User: The site on TyeA from Yersinia pestis puts nonpolar side chains beside charged ones, so a binder has to cover a greasy patch without stranding the charges around it.

The target sequence is: MAYDLSEFMGDIVALVDKRWAGIHDIEHLANAFSLPTPEIKVRFYQDLKRMFRLFPLGVFSDEEQRQNLLQMCQNAIDMAIESEEEELSELD

The starting minibinder, of 90 residues, is: DQRYARRLARILREEFGRIMDAEDRRILEAIVDPDSDYPATPQRLALRLQARLFAKVAPGRKLALKRAFRVYSKGDAGFPDELLDLMFGI

Here is the predicted structure of the unmutated complex.
């Protein structure tokens, strides 16, 4: 299933407007996309992290916010990879 | 430089003015005004305006909107081409 990150720019801007984001804020974006598998979620979180890396620094309130968003994206990537591995192991 | 902000403003008013509401216009004014006391940087405001207009623009006009924001991106703190591709999906 394809996704189009551009469709959720409003949600992404709202995330940047928060003072501090937790992992649940990142996962909420994926849920808004109704992303069906851990594999697709990994790609989505990687694209989101790439977008935050490309944002001009002035978009963020400070470097701490920027690092928080990048770290939460990475945490979401790691969790989605872990979930994918768990699904494959359940074939026993 | 404010020159690129003023170019964006001209394009948006001329080509997208009919879909801009009062808040969109207020954001655009804040982007072009170097003395604005709006509580966000021009870069954050430009991102916000892009997201608001993209949600309202007809599908056939999305490339034209992307081109308008590319003009703004010629400035020192503009959006790199890879970012514009992600933001507009094309």
């Amino acid at each position: 299933m394809a996704y189009d990150l551009s469709e959720f720019m409003g949600d992404i801007v709202a995330l940047v407007d928060k003072r501090w984001a937790g992992i649940h804020d990142i996962e909420h974006l994926a849920n808004a996309f109704s992303l069906p598998t851990p594999e697709i979620k990994v790609r989505f979180y990687q694209d989101l992290k790439r977008m935050f890396r490309l944002f001009p620094l002035g978009v963020f309130s400070d470097e701490e916010q920027r690092q928080n968003l990048l770290q939460m994206c990475q945490n979401a990537i790691d969790m989605a990879i872990e979930s994918e591995e768990e699904e494959l192991s359940e074939l026993d | 430089d404010q020159r690129y902000a003023r170019r964006l403003a001209r394009i948006l008013r001329e080509e997208f003015g009919r879909i801009m509401d009062a808040e969109d216009r207020r954001i655009l004014e804040a982007i072009v005004d170097p003395d604005s006391d709006y509580p966000a940087t021009p870069q954050r405001l430009a991102l916000r305006l892009q997201a608001r207009l993209f949600a309202k623009v007809a599908p056939g006009r999305k490339l034209a909107l992307k081109r308008a924001f590319r003009v703004y991106s010629k400035g020192d703190a503009g959006f790199p081409d890879e970012l514009l591709d992600l933001m507009f999906g094309i």

How do they meet?

Expert: The binder's third and fifth helices cover target Met9, Val13, Leu54 and Phe55, with salt bridges nearby. All structures and binding outcomes here are computed, not measured.

User: In the binder, Gln43 rests against target Pro56 and Gly58, Phe54 lies on target Ser6, and Arg61 has no steady partner. Does the Gln43Asn, Phe54Glu, Arg61Lys mutant gain or lose affinity?

Expert: It loses predicted affinity, so the starting design remains the reference, the best so far, on which each mutant is built. Asn43 only grazes target Val59, and Glu54 only brushes target Ser6, Met9 and Gly10. The shorter amide and missing ring may both cost packing.

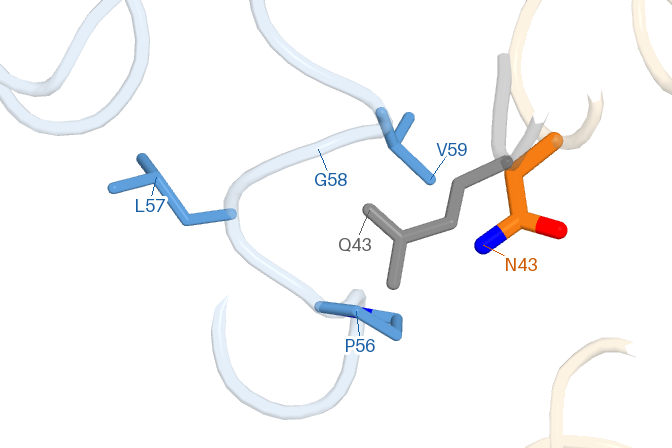
Gln43Asn is shown near target Pro56, Gly58 and Val59, with the old side chain gray, the new one orange and target residues blue. Throughout, dashed lines are the polar contacts of just the one model drawn; the text goes by what most predictions agree on, which may be fewer bonds.

User: Binder Leu47 covers target Met9, Val13 and Phe55, while Arg48 and Glu82 pair with target Asp17 and Arg50. Would Leu47Tyr, Arg48Phe and Glu82Val disrupt binding?

Expert: Yes, predicted binding is badly disrupted, and no reliable pose emerges. Crowding the nonpolar patch while removing salt bridges is a plausible cause.

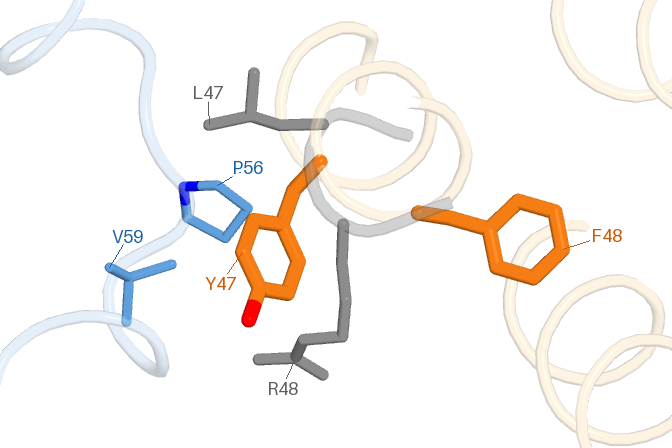
Leu47Tyr and Arg48Phe are shown with target Pro56 and Val59, the old binder overlaid on the new pose.

User: Binder Met87 lies against target Met9, Ala77 grazes target Pro56, and Gly89 grazes target Asp4 and Ser6. Are Ala77Val, Met87His and Gly89Arg likely to strengthen binding?

Expert: No, they are predicted to weaken it greatly. The pose is too uncertain to read, though polar histidine may be a poor replacement in a contact between methionines.

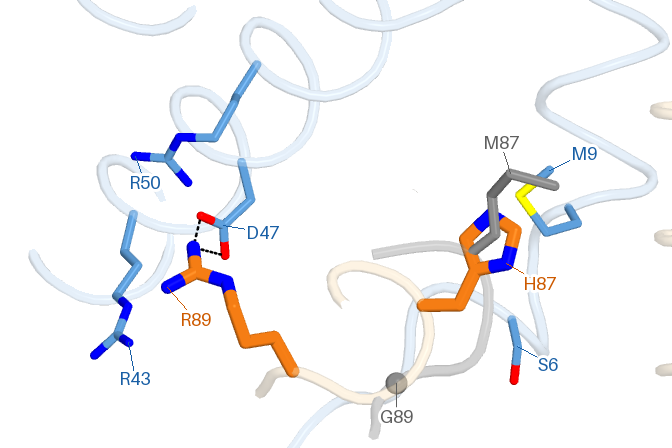
Gly89Arg and Met87His are shown with target Ser6, Met9 and Asp47, the old binder overlaid on the new pose.

User: Binder Arg48 meets target Val13 and Asp17, Ala51 meets target Met9, and Leu83 meets target Leu54 and Phe55. How do Arg48Tyr, Ala51Trp and Leu83Val affect the thermodynamic favorability of binding?

Expert: It drops sharply in the prediction. Tyr48 hydrogen-bonds to target Asp17, Trp51 spreads over target Met9, Gly10 and Val13, and Val83 keeps leucine's partners. But binder Pro80 and Leu86 lose target Leu54 and Arg50, respectively. That loosening and the lost salt bridge may outweigh the added packing.

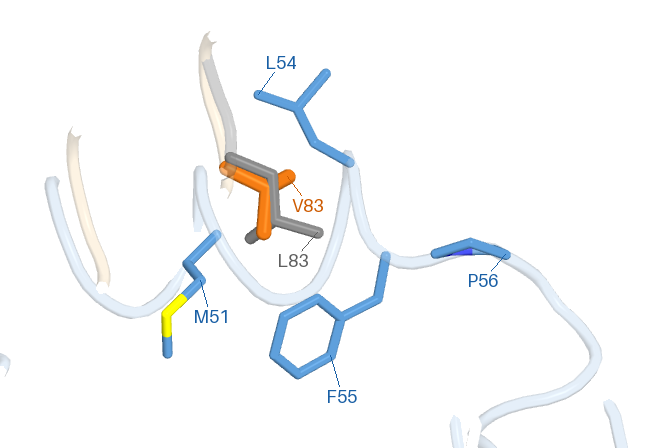
Leu83Val is shown with target Met51, Leu54 and Phe55.

User: Take Phe54Tyr, at the ring on target Ser6, with Leu83Val, at the leucine on target Leu54 and Phe55. This mutant and the reference bind about equally: true or false?

Expert: False; the mutant is predicted to bind worse. Tyr54 adds a hydrogen bond to target Ser6, but binder Pro80 and Leu86 lose the same contacts as before. The shared valine is the suspect, being shorter than leucine and less suited to a helix.

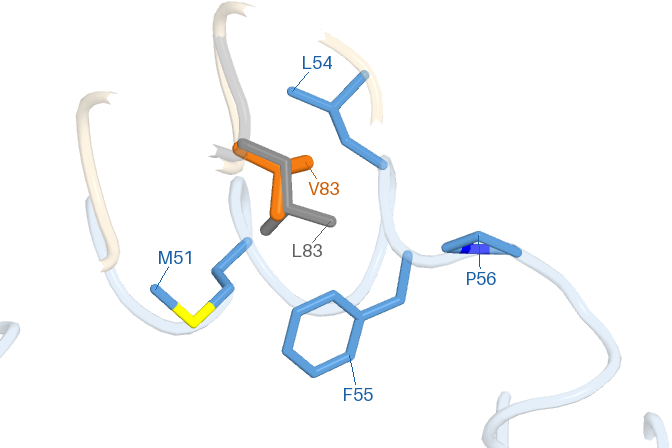
Leu83Val is shown beside target Leu54, Phe55 and Pro56.

User: Binder Arg48 pairs with target Asp17, Phe54 lies on target Ser6, and Gly89 skims target Asp4 and Ser6. If the binder carried Arg48Ala, Phe54Gln and Gly89Tyr, would binding get stronger?

Expert: Yes, slightly, by prediction, and this mutant becomes the reference. Ala48 and Gln54 make only glancing contact, but Tyr89 settles against target Asp4, and binder Lys62 gains a salt bridge to that aspartate and a hydrogen bond to target Ser6. These gains may just outweigh the losses.

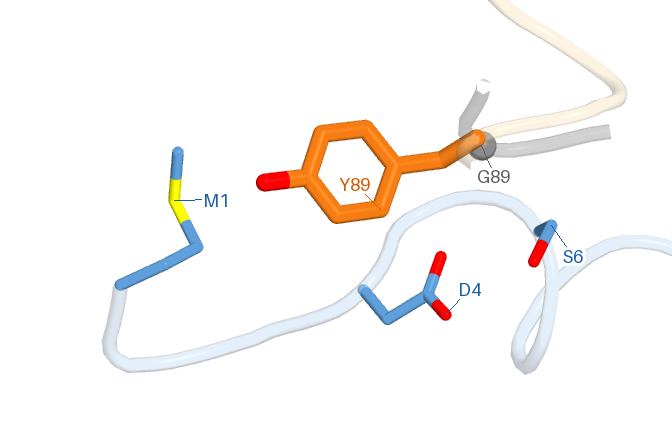
Gly89Tyr is shown with target Met1, Asp4 and Ser6.

User: Binder Ala9 has no steady partner, Gln50 grazes target Met9, and Gln54 grazes target Ser6 and Met9. Tell me whether Ala9Arg, Gln50Phe and Gln54Tyr bring a gain or loss of affinity.

Expert: A predicted gain, and all three enter the reference. Phe50 covers target Ser6 and Met9, while Tyr54 lies against target Ser6 and Glu7 and hydrogen-bonds to the latter. Binder Lys62 now pairs with target Glu7, and binder Lys66 with target Asp4. Arg9 makes no lasting contact, so fuller coverage by the rings is the likelier explanation, although neither is tested alone.

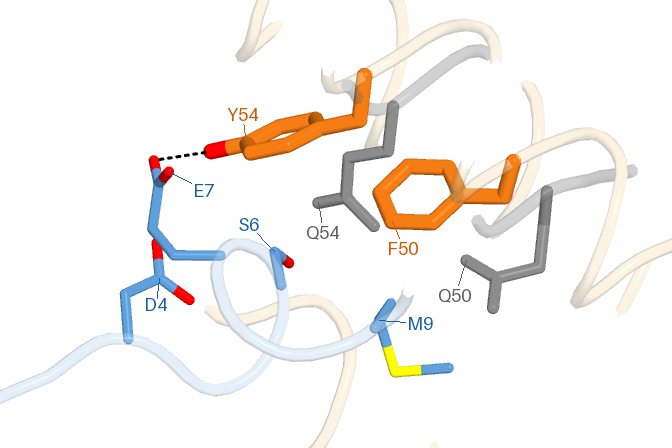
Gln54Tyr and Gln50Phe are shown with target Ser6, Glu7 and Met9.

User: Binder Thr41 touches target Gly58 and hydrogen-bonds to its backbone, Lys66 pairs with target Asp4, and Pro80 rests on target Leu54. Would Thr41Ser, Lys66Ile and Pro80Ser disrupt binding?

Expert: Yes, modelled binding suffers severely. Ser41 keeps the hydrogen bond, but Ile66 cannot form a salt bridge, Ser80 hardly reaches target Leu54, and binder Glu82 loses target Arg50. Lost charge pairing and a more flexible loop could both contribute.

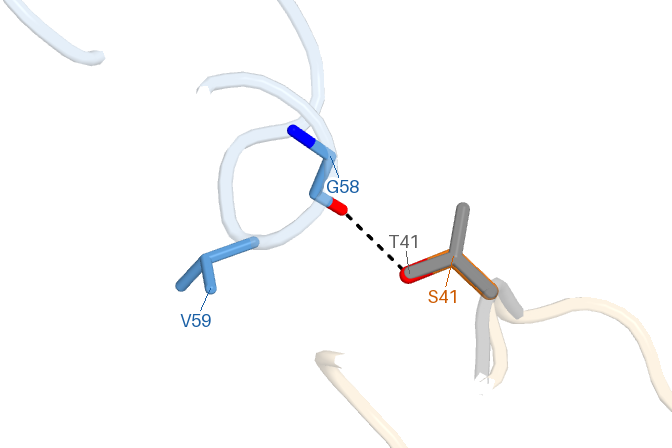
Thr41Ser is shown with target Gly58 and Val59.

User: Binder Ala48 grazes target Val13, Lys66 pairs with target Asp4, and Tyr89 now lacks a steady partner. Are Ala48Lys, Lys66Ile and Tyr89Ser likely to strengthen binding?

Expert: No, much weaker binding is expected. Lys48 and Ser89 only skim the target, and Ile66 holds no contact. Binder Phe50 also loses its packing, and Tyr54 its hydrogen bond to target Glu7, suggesting that this whole edge loosens.

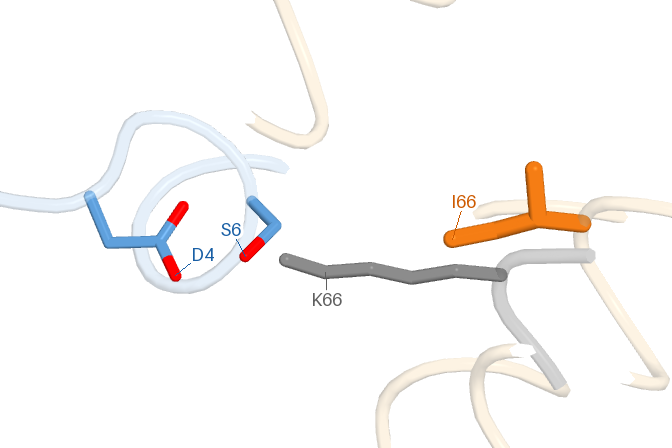
Lys66Ile is shown with target Asp4 and Ser6.

User: Besides binder Lys66 on target Asp4, Phe79 leans on target Pro56 and Phe88 brushes target Ser6. What do Lys66Leu, Phe79Leu and Phe88Leu do to the favorability of binding?

Expert: Computed favorability falls steeply. Leu79 still meets target Pro56, but Leu66 and Leu88 have no stable partners. The pose shifts and binder Phe50 leaves target Ser6 and Met9, perhaps because the missing salt bridge helps to position it.

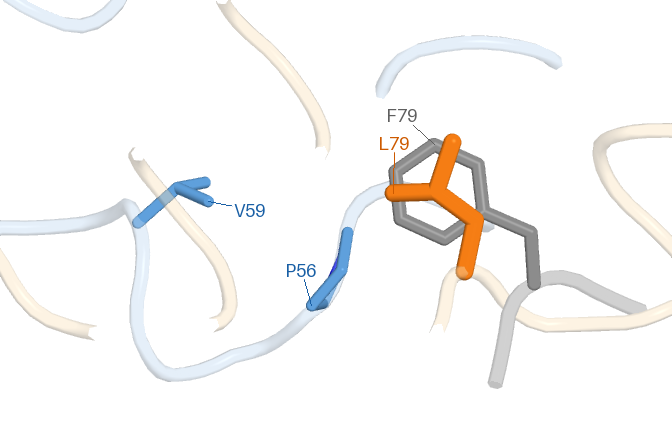
Phe79Leu is shown with target Pro56 and Val59.

User: Gln43Ser and Lys66Arg replace residues that contact target Pro56 and Asp4, respectively. Binding stays about equal to the reference: true or false?

Expert: False; predicted binding is far worse. Ser43 still touches target Pro56, but binder Phe79 no longer does, and Arg66 finds no steady partner. Positive charge alone seems insufficient at binder position 66, though the serine may share the blame.

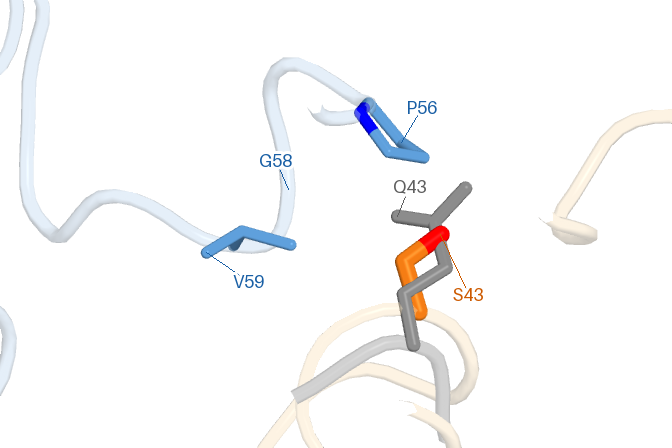
Gln43Ser is shown with target Pro56, Gly58 and Val59.

User: Binder Gln43 meets target Pro56, Ala48 grazes target Val13, and Phe50 covers target Ser6 and Met9. With Gln43Val, Ala48Ile and Phe50Met, would binding get stronger?

Expert: No, it is predicted to weaken greatly instead. Val43 reaches target Pro56, Gly58 and Val59, but Ile48 still only grazes target Val13, Met50 scarcely reaches target Met9, and binder Tyr54 loses target Glu7. A flexible chain may fill this space less well than a flat ring.

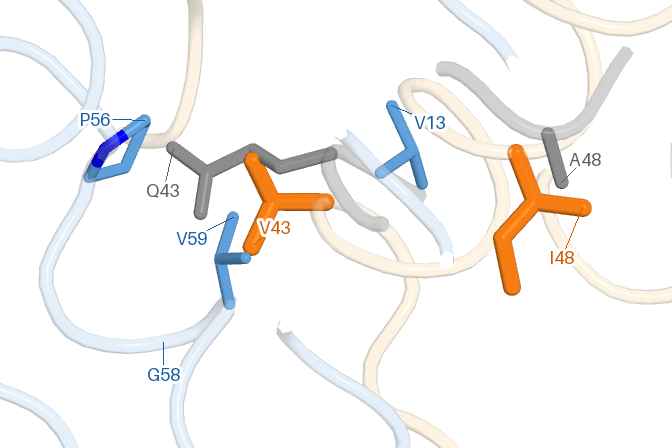
Gln43Val and Ala48Ile are shown with target Val13, Pro56 and Val59.

User: Binder Leu47 sits on target Phe55 and Val59, and Leu86 among target Leu5, Asp47, Arg50 and Met51. Does the Leu47Asn, Leu86His mutant gain or lose affinity?

Expert: It loses a great deal of predicted affinity, with no trustworthy pose. Burying polar groups in place of these leucines probably costs hydration without supplying suitable partners.

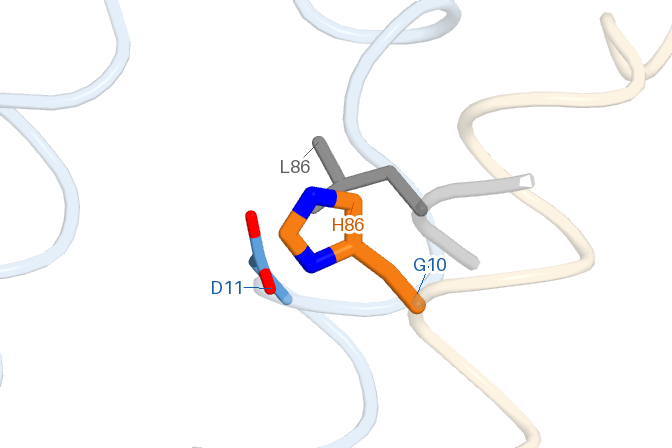
Leu86His is shown with target Gly10 and Asp11, the old binder overlaid on the new pose.

User: Binder Ala48 and Phe88 lightly touch target Val13 and Ser6, respectively. Would Ala48Arg and Phe88Leu disrupt binding?

Expert: No, they slightly enhance predicted binding, and both join the reference. Arg48 restores the salt bridge to target Asp17, and binder Arg44 gains hydrogen bonds to target Ser61 and the backbone of target Val16. Leu88 only brushes target Ser6, so the polar contacts may explain the gain, but the substitutions are not tested separately.

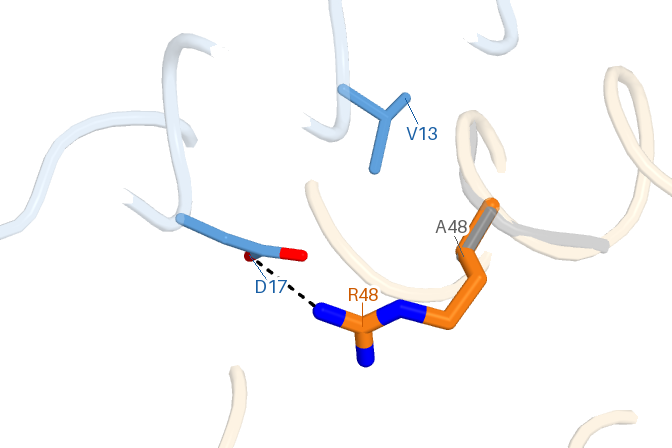
Ala48Arg is shown with target Val13 and Asp17.

User: Binder Arg13 and Ala77 have no steady partners, while Leu83 nestles against target Met51, Leu54 and Phe55. Are Arg13Ile, Ala77Gly and Leu83Val likely to strengthen binding?

Expert: No, the prediction is far weaker binding. Ile13 and Gly77 still lack partners, Val83 falls short of target Met51, and binder Arg44 and Leu47 lose packing against target Val59. Valine again looks too small, although glycine could also destabilize the binder's fourth helix.

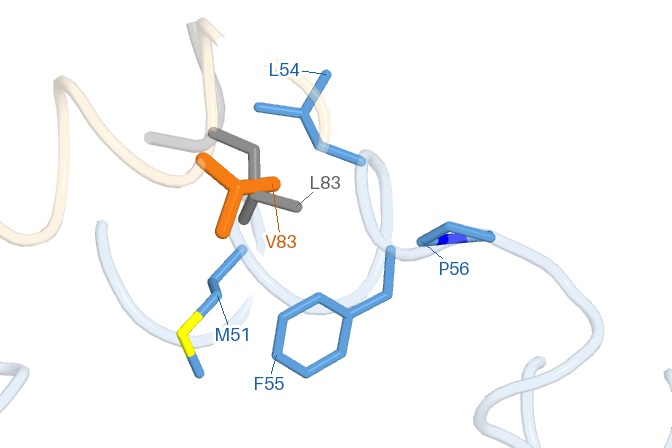
Leu83Val is shown near target Met51, Leu54 and Phe55.

User: Binder Tyr54 lies on target Ser6 and Glu7 and now hydrogen-bonds to target Asp4, which also pairs with binder Lys66. How do Tyr54Phe and Lys66Ile affect the favorability of binding?

Expert: It goes far down in the model. Phe54 moves to target Leu5 and Met9, Ile66 has no lasting contact, and binder Lys62 loses target Glu7. Removing both hydroxyl and amine probably leaves this acidic edge poorly partnered.

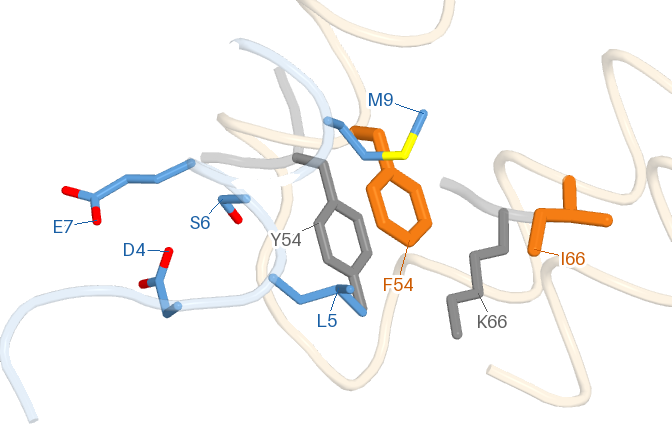
Tyr54Phe and Lys66Ile are shown with target Asp4, Leu5, Glu7 and Met9.

User: Which design comes out best, and what does this target want?

Expert: The best is the current reference: DQRYARRLRRILREEFGRIMDAEDRRILEAIVDPDSDYPATPQRLALRLFARLYAKVAPGRKLALKRAFRVYSKGDAGFPDELLDLMLYI

It carries Ala9Arg, Gln50Phe, Phe54Tyr, Phe88Leu and Gly89Tyr relative to the start, and is predicted to bind far better, with a confidently modelled interface.

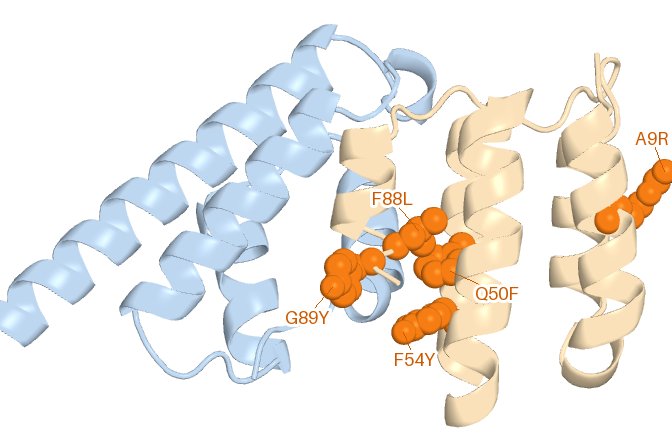
The final complex shows the target in pale blue and the binder in pale orange, with side chains that differ from the start as orange spheres.

The predictions favor a nonpolar center: binder Leu47 on target Phe55 and Val59, binder Leu83 and Leu86 around target Met51, and binder Phe50, Ala51 and Met87 on target Met9. Around it, they favor partners for the target's acids: binder Tyr54 and Lys66 for Asp4, binder Lys62 for Glu7, and binder Arg44 and Arg48 for Asp17, although Arg48 appears the more dispensable.

They disfavor polar replacements in the center, valine at binder position 83, loss of the ring at 50, and every replacement tried for binder Lys66, even arginine. Because the substitutions come in groups, each of these preferences remains an inference.